A surface built mostly from helices poses a chemical problem: most of its backbone is already hydrogen-bonded, so a partner must recognize it largely through side chains, covering the nonpolar ones without stranding the polar ones away from water. The site considered here, on a phage head-tail connector protein from Oscillospiraceae, mixed leucine, alanine and methionine with hydroxyl, amide and charged groups.

Target sequence: MAVALANVKTALGISASVYDVELTALIASAEADLKLSGIVVYEATDPLIVTAVTAYCQANRGTDVDKRQKYAEMYKAQKRNLMLASEYTEVVVEA

Starting sequence of the 65-residue minibinder: SEDDEIVREAEEMIRRFAEDEDEDPDPGTFFLLEVGMEILPRLPRRLRQRVFDMAMAAIERRRAR

The predicted pose of the binder on its target:
Amino acid sequence: MAVALANVKTALGISASVYDVELTALIASAEADLKLSGIVVYEATDPLIVTAVTAYCQANRGTDVDKRQKYAEMYKAQKRNLMLASEYTEVVVEA
Amino acid sequence: SEDDEIVREAEEMIRRFAEDEDEDPDPGTFFLLEVGMEILPRLPRRLRQRVFDMAMAAIERRRAR
């Protein structure tokens, strides 16, 4: 279920391992926030999820306040899209 | 079809990104997220992966310039 660090690093264009601990913590925090909003049904490779988590990471790292604010707004918008999509919020019960 | 129109919109965004000669350090993440927010939610799941892959390919080519 967890989004892979490698996929987030690829989205960010980061190959260095010095950011791995920071990014791993941010990915976990992003997925916890998604879960709190009811976004609980997804594949770890889902493009909507990967882009949301990447935006969250950029909103919470780095020194450029204006860039972080832009990414925070992008995260909120994508989270809203996910909250409105039943495929990401509905648990299917099999008979 | 409506899906085809959305894919064409995505292809145009990707084309504009690929042709942009701005040398800012790494605009690719922001572009990927724009596609993720403005295009992907409008597509069925199978097409989301295809468009995402196209956007990533363009970003990787531009990063290699």

None of these binders was made or assayed; all structures and binding effects were predictions. Each mutant was compared with the parent sequence, meaning the best design up to that point, and every substitution was in the binder.

The mutant p.Leu33Tyr + p.Met56Arg, in helices 2 and 3 respectively, ranked far lower than the starting design. Leu33 had nestled among the target's Thr51, Thr54, Ala55, Tyr71 and Met74, whereas tyrosine reached only Met74, and the binder shifted position. Arg56 still met target Thr10, as methionine had. The phenol ring was probably too large for the leucine's space, although the two substitutions were not separated.

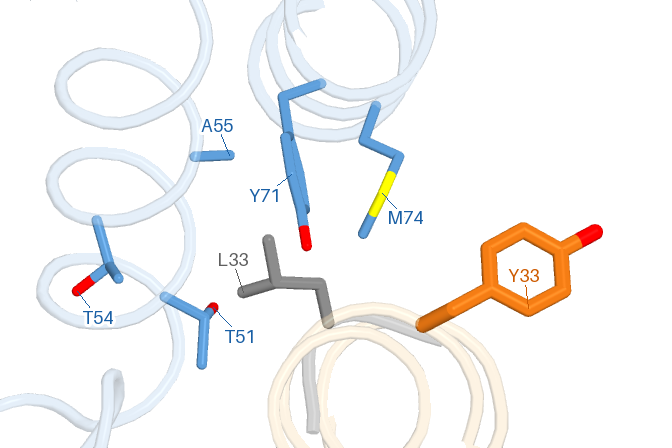
The p.Leu33Tyr substitution, with the old side chain in gray, the new one in orange, and target Thr51, Thr54, Ala55, Tyr71 and Met74 in blue. These views use one predicted model apiece and draw its polar contacts as dashes; the text follows the consensus of the predictions, so the two can differ.

With p.Ala18Glu + p.Thr29Pro + p.Met37Ile came a predicted gain, and this mutant became the parent sequence. Position 18, in helix 1, made no lasting target contact in either form. In helix 2, Thr29 had hydrogen-bonded to the backbone of target Ala11 and touched Tyr71; proline rested against target Leu12 instead. Ile37 kept methionine's contacts with target Met74 and Gln78, while its backbone added a hydrogen bond to Asn81. Compact nonpolar side chains may have fitted better, but none could be credited individually.

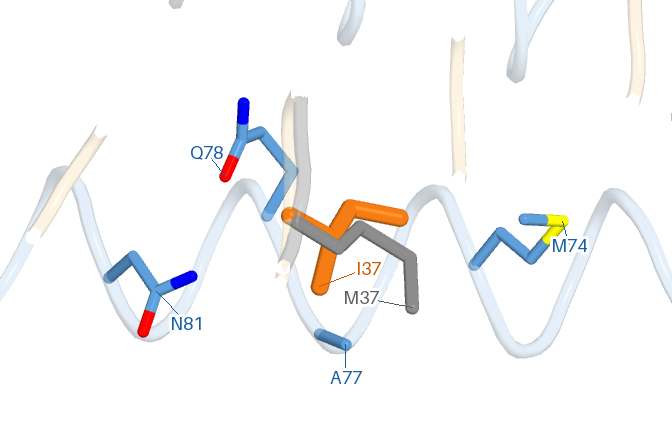
The p.Met37Ile substitution beside target Met74, Ala77, Gln78 and Asn81.

In helix 2, p.Gly36Ala was favored by the calculation and carried forward. The backbone hydrogen bond to target Gln78 persisted, and the new methyl group met target Thr51. Nearby, binder Leu32 also reached Thr51, and Ile37 reached target Ala77. Alanine plausibly filled a small gap while steadying the helix, since it loses less freedom on folding than glycine does.

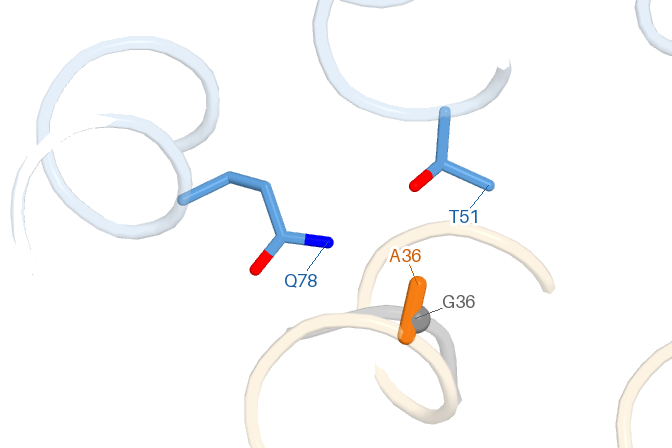
The p.Gly36Ala substitution with target Thr51 and Gln78.

The pair p.Ala36Gly + p.Ile37Gln produced a large predicted loss. Glycine only grazed target Thr51 and Gln78. Glutamine stayed against target Met74 and hydrogen-bonded to its backbone, but gave up isoleucine's links to Ala77, Gln78 and Asn81. A new hydrogen bond apparently could not pay for the loss of a close fit.

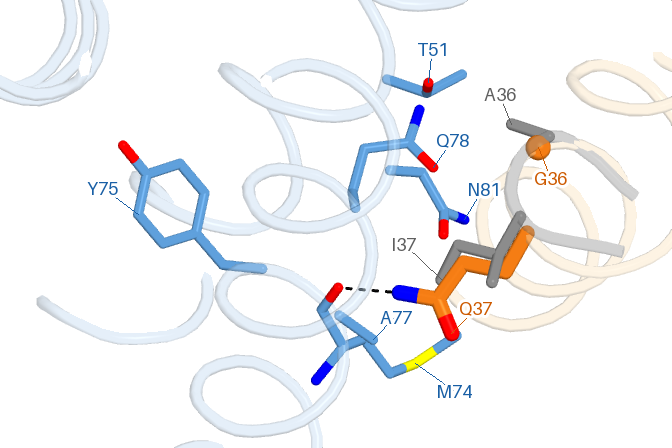
The p.Ala36Gly + p.Ile37Gln substitutions among target Thr51, Met74, Ala77, Gln78 and Asn81.

Spanning helices 2 and 3, p.Pro29Met + p.Leu32Trp + p.Phe52Met ranked lower. Met29 added target Thr54 and Tyr71 to its contacts, and Trp32 also reached Thr54. However, Met52 scarcely met target Pro47 and Thr51, which phenylalanine had covered, and binder Met56 and Arg63 let go of target Thr10. Extra bulk on helix 2 may have come at the expense of helix 3.

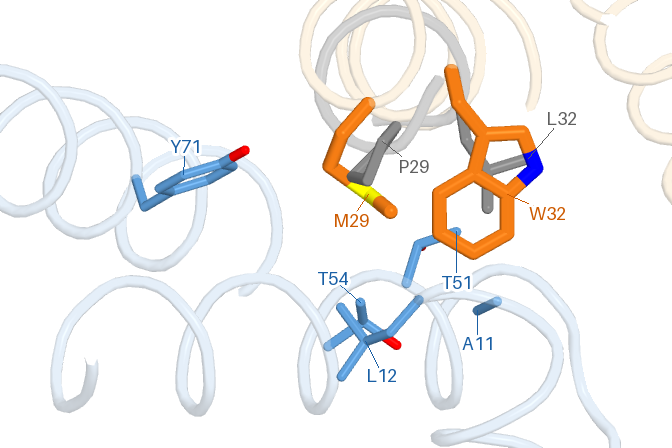
The p.Pro29Met + p.Leu32Trp substitutions near target Ala11, Leu12, Thr51, Thr54 and Tyr71.

The helix 1 substitution p.Val7Ile was computed to be unfavorable. Neither side chain engaged the target steadily. Elsewhere, binder Asp24 gained a salt bridge to target Lys67, and Ala36 lost its hydrogen bond to target Gln78. The contacts did not explain how the larger side chain acted.

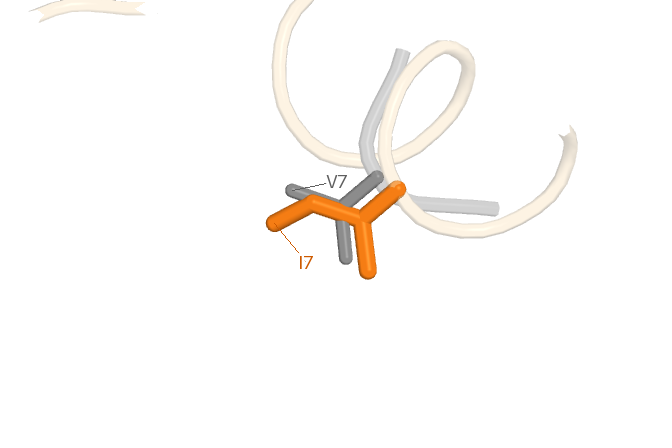
The p.Val7Ile substitution, with no target residue near enough to draw.

For p.Leu40Phe, in helix 2, the predicted loss was large. The ring kept leucine's contact with target Leu48 and added Pro47, but binder Leu32, Ala36 and Pro41 lost interactions with target Ala11, Gln78 and Leu48, respectively. Losses spread along the helix suggested that the rigid ring had disturbed its seating.

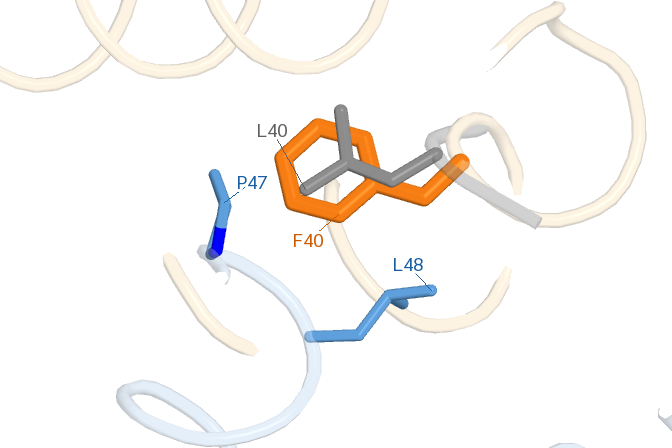
The p.Leu40Phe substitution beside target Pro47 and Leu48.

The combination p.Asp20Ser + p.Pro29Thr + p.Ile37Met was disfavored by the calculation. Loop position 20 stayed out of the interface. Thr29 recovered its original interactions with target Ala11 and Tyr71 but left Leu12, while Met37 retained only target Met74, and Ala36 lost its bond to target Gln78. Because this mutant undid two accepted substitutions, it suggested that Pro29, Ile37 or both were useful.

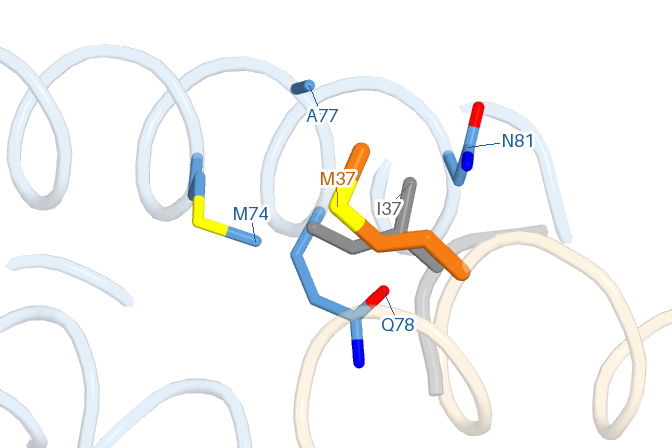
The p.Ile37Met substitution with target Met74, Ala77, Gln78 and Asn81.

A charge reversal in helix 2, p.Glu34Arg, left the ranking essentially unchanged and was not kept. Both side chains merely brushed target Met74, so charge at this peripheral position seemed to matter little.

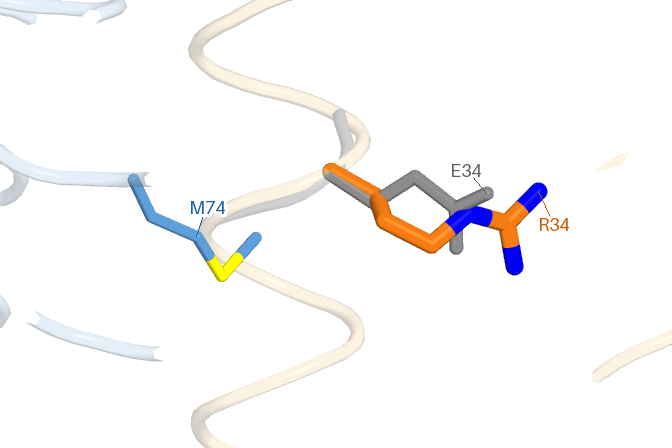
The p.Glu34Arg substitution near target Met74.

Together, p.Leu32Glu + p.Ala36Leu + p.Ile37Phe ranked far lower. Glu32 abandoned leucine's contacts with target Ala11 and Thr51, and Leu36 touched Thr51 without the bond to target Gln78. Phe37 reached target Thr51 and Ala55, while binder Leu33 lost Thr51 and Met74. The larger residues probably crowded the center, and a carboxylate would have been costly to bury.

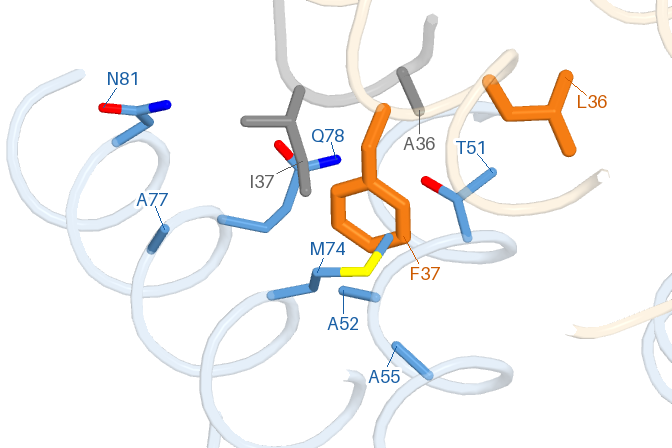
The p.Ala36Leu + p.Ile37Phe substitutions among target Thr51, Ala55, Met74, Ala77, Gln78 and Asn81.

The conservative set p.Leu33Met + p.Arg45Lys + p.Arg63Lys gave a predicted loss. Met33 preserved all of leucine's partners. In helix 3, Lys45 failed to maintain arginine's salt bridges to target Asp46 and Glu87, and Lys63 lost the hydrogen bonds to the backbone of target Thr10 and Ala11. Charge alone was apparently insufficient: arginine is longer, and its guanidinium group can bridge neighboring acceptors.

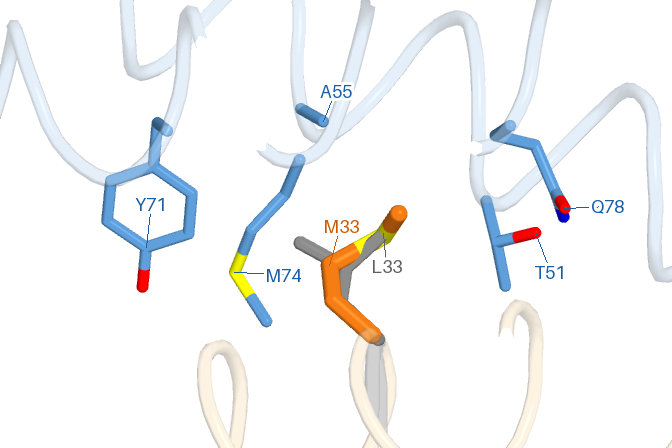
The p.Leu33Met substitution among target Thr51, Ala55, Tyr71, Met74 and Gln78.

Within helix 3, p.Phe52Leu + p.Arg63Lys was computed to be unfavorable. Leu52 held target Pro47 but no longer reached Thr51, which binder Leu32 also lost. Lys63 again missed the target backbone bonds and only skimmed Gly13. Either the smaller nonpolar surface or the missing bonds could have been responsible.

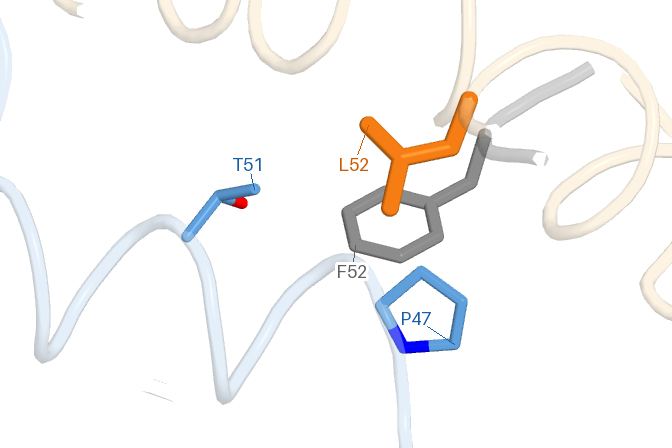
The p.Phe52Leu substitution with target Pro47 and Thr51.

On its own, p.Ala36Phe ranked lower than the parent sequence. The ring made only glancing contact with target Thr51, and the bond to Gln78 disappeared. The binder moved, bringing its Phe30 from target Met74 to Thr51 and Thr54. A space suited to a methyl group seemed unable to accept a ring.

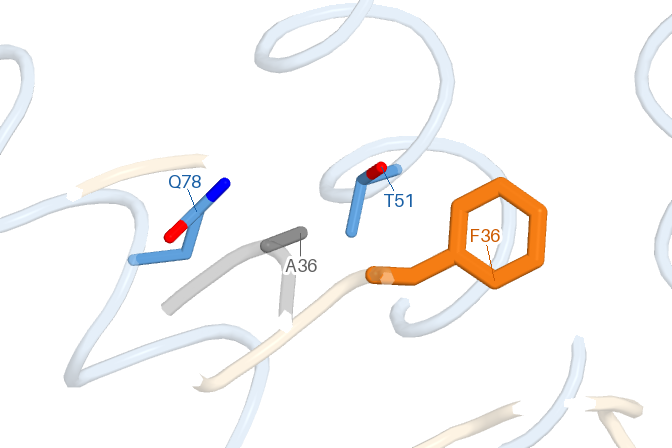
The p.Ala36Phe substitution beside target Thr51 and Gln78.

The substitution p.Leu32Gln was strongly disfavored by the calculation. Glutamine stayed against target Ala11 and hydrogen-bonded to its backbone, but lost Thr51. Farther along the helix, Ala36 and Ile37 lost their bonds to target Gln78 and Asn81. Since the two side chains are similar in size, this isolated change pointed to a need for nonpolar character at position 32.

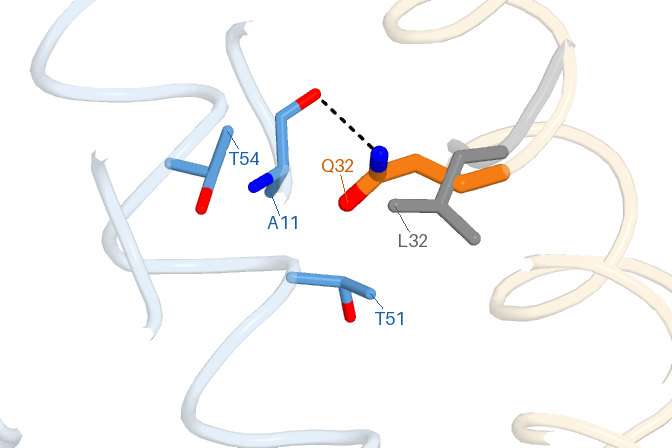
The p.Leu32Gln substitution with target Ala11, Thr51 and Thr54.

With p.Pro29Ile + p.Glu34Leu, the calculation showed no clear preference, and the parent sequence stayed. Ile29 kept target Leu12 and added Gln58 and Tyr71, while binder Phe30 lost its backbone bond to that tyrosine. Leu34, like glutamate, hardly reached target Met74. Broader contact at position 29 thus brought no evident advantage.

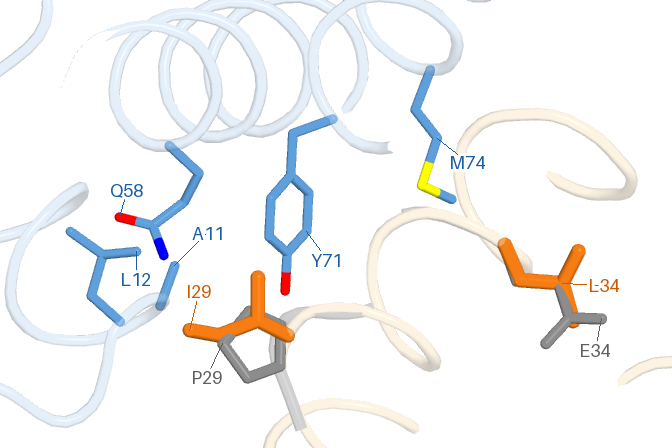
The p.Pro29Ile + p.Glu34Leu substitutions near target Ala11, Leu12, Gln58, Tyr71 and Met74.

The mutant p.Asp20Ser + p.Pro27Ala ranked higher and became the parent sequence. Neither position, one in the loop and one early in helix 2, held the target before or after. Yet binder Asp24 and Asp26 both gained salt bridges to target Lys67, although Phe30 lost its backbone bond to target Tyr71. Altered local backbone preferences may have positioned these carboxylates better. Ser20 had also appeared in a lower-ranked mutant, and neither substitution was tried alone.

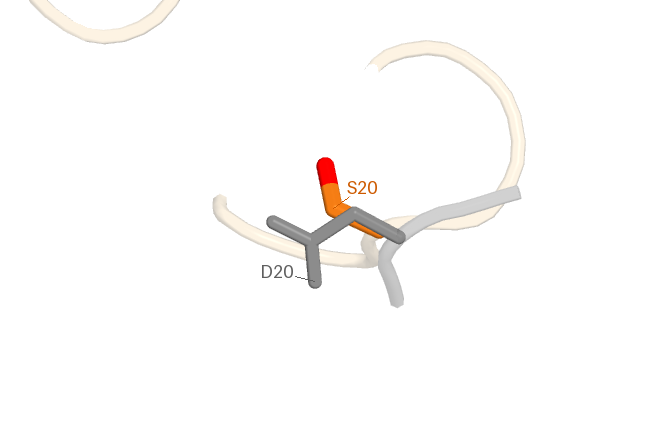
The p.Asp20Ser substitution, with no target residue close enough to be shown.

In helix 3, p.Arg48Val + p.Gln49Leu + p.Arg63Phe brought a predicted loss. Val48 touched target Pro47 and Leu48, and Leu49 firmed up glutamine's faint contact with Pro47. In exchange, Arg48's salt bridge to target Glu87 and hydrogen bond to Tyr88 vanished, and Phe63 replaced none of arginine's contacts with target Thr10, Ala11 and Gly13. The added nonpolar contact apparently did not compensate.

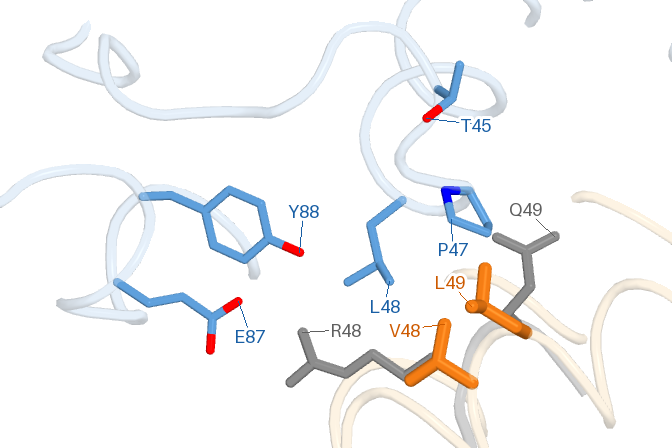
The p.Arg48Val + p.Gln49Leu substitutions with target Thr45, Pro47, Leu48, Glu87 and Tyr88.

Along helix 2, p.Asp26Leu + p.Phe30Tyr + p.Glu34Met was computed to be unfavorable. Leucine could not reproduce Asp26's salt bridge to target Lys67 or its hydrogen bond to Tyr71. Tyr30 kept target Lys70 and Met74 but lost Lys67 and Tyr71, while Met34 settled against Met74. A looser hold on the target's Lys67 and Tyr71 was the likely cost.

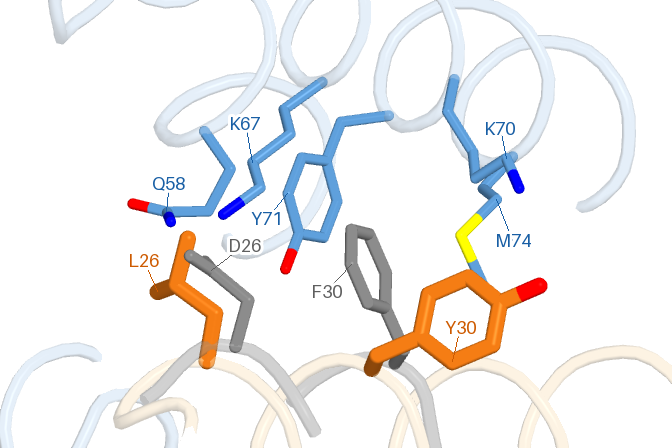
The p.Asp26Leu + p.Phe30Tyr substitutions near target Gln58, Lys67, Lys70, Tyr71 and Met74.

The best design overall carried p.Ala18Glu + p.Asp20Ser + p.Pro27Ala + p.Thr29Pro + p.Gly36Ala + p.Met37Ile. It ranked far higher than the starting design, and its interface was predicted with confidence.

Final sequence: SEDDEIVREAEEMIRRFEESEDEDPDAGPFFLLEVAIEILPRLPRRLRQRVFDMAMAAIERRRAR

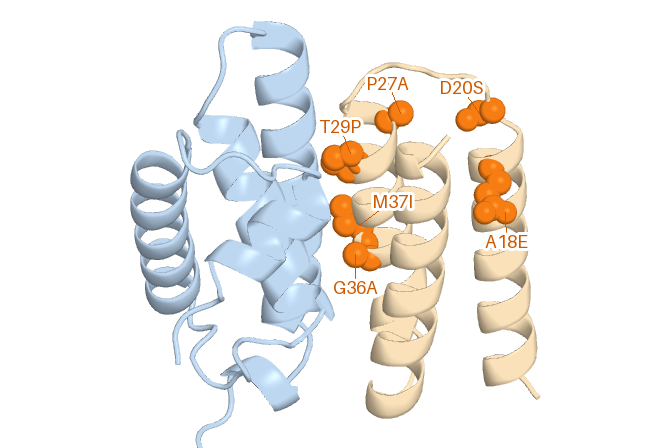
The final complex, with the target in pale blue, the binder in pale orange, and side chains that differ from the start as orange spheres.

The predictions favored a closely fitted nonpolar face on binder helix 2. Leu32 lay against target Ala11 and Thr51, Leu33 among target Thr51, Ala55, Tyr71 and Met74, Ile37 beside target Met74, Ala77 and Gln78, and Leu40 on target Leu48. Binder position 36 preferred alanine to both glycine and phenylalanine. Position 29 accommodated proline or isoleucine, and position 34 was tolerant. Flanking this center, the favored design kept Phe30 over target Tyr71 and Met74, and Phe52 over target Pro47 and Thr51.

At the rim, the predictions favored specific polar partners: binder Asp24 and Asp26 for target Lys67, Arg45 for target Asp46, Arg48 for target Glu87 and Tyr88, and Arg63 for the target backbone at Thr10 and Ala11. The clearest things to avoid in the binder were a polar side chain at 32, an aromatic ring at 36 or 40 and, away from the interface, isoleucine at 7. On the weaker evidence of combined substitutions, the predictions also argued against tyrosine at 33, glutamine or phenylalanine at 37, a nonaromatic residue at 52, and trading the rim arginines for lysine or nonpolar residues.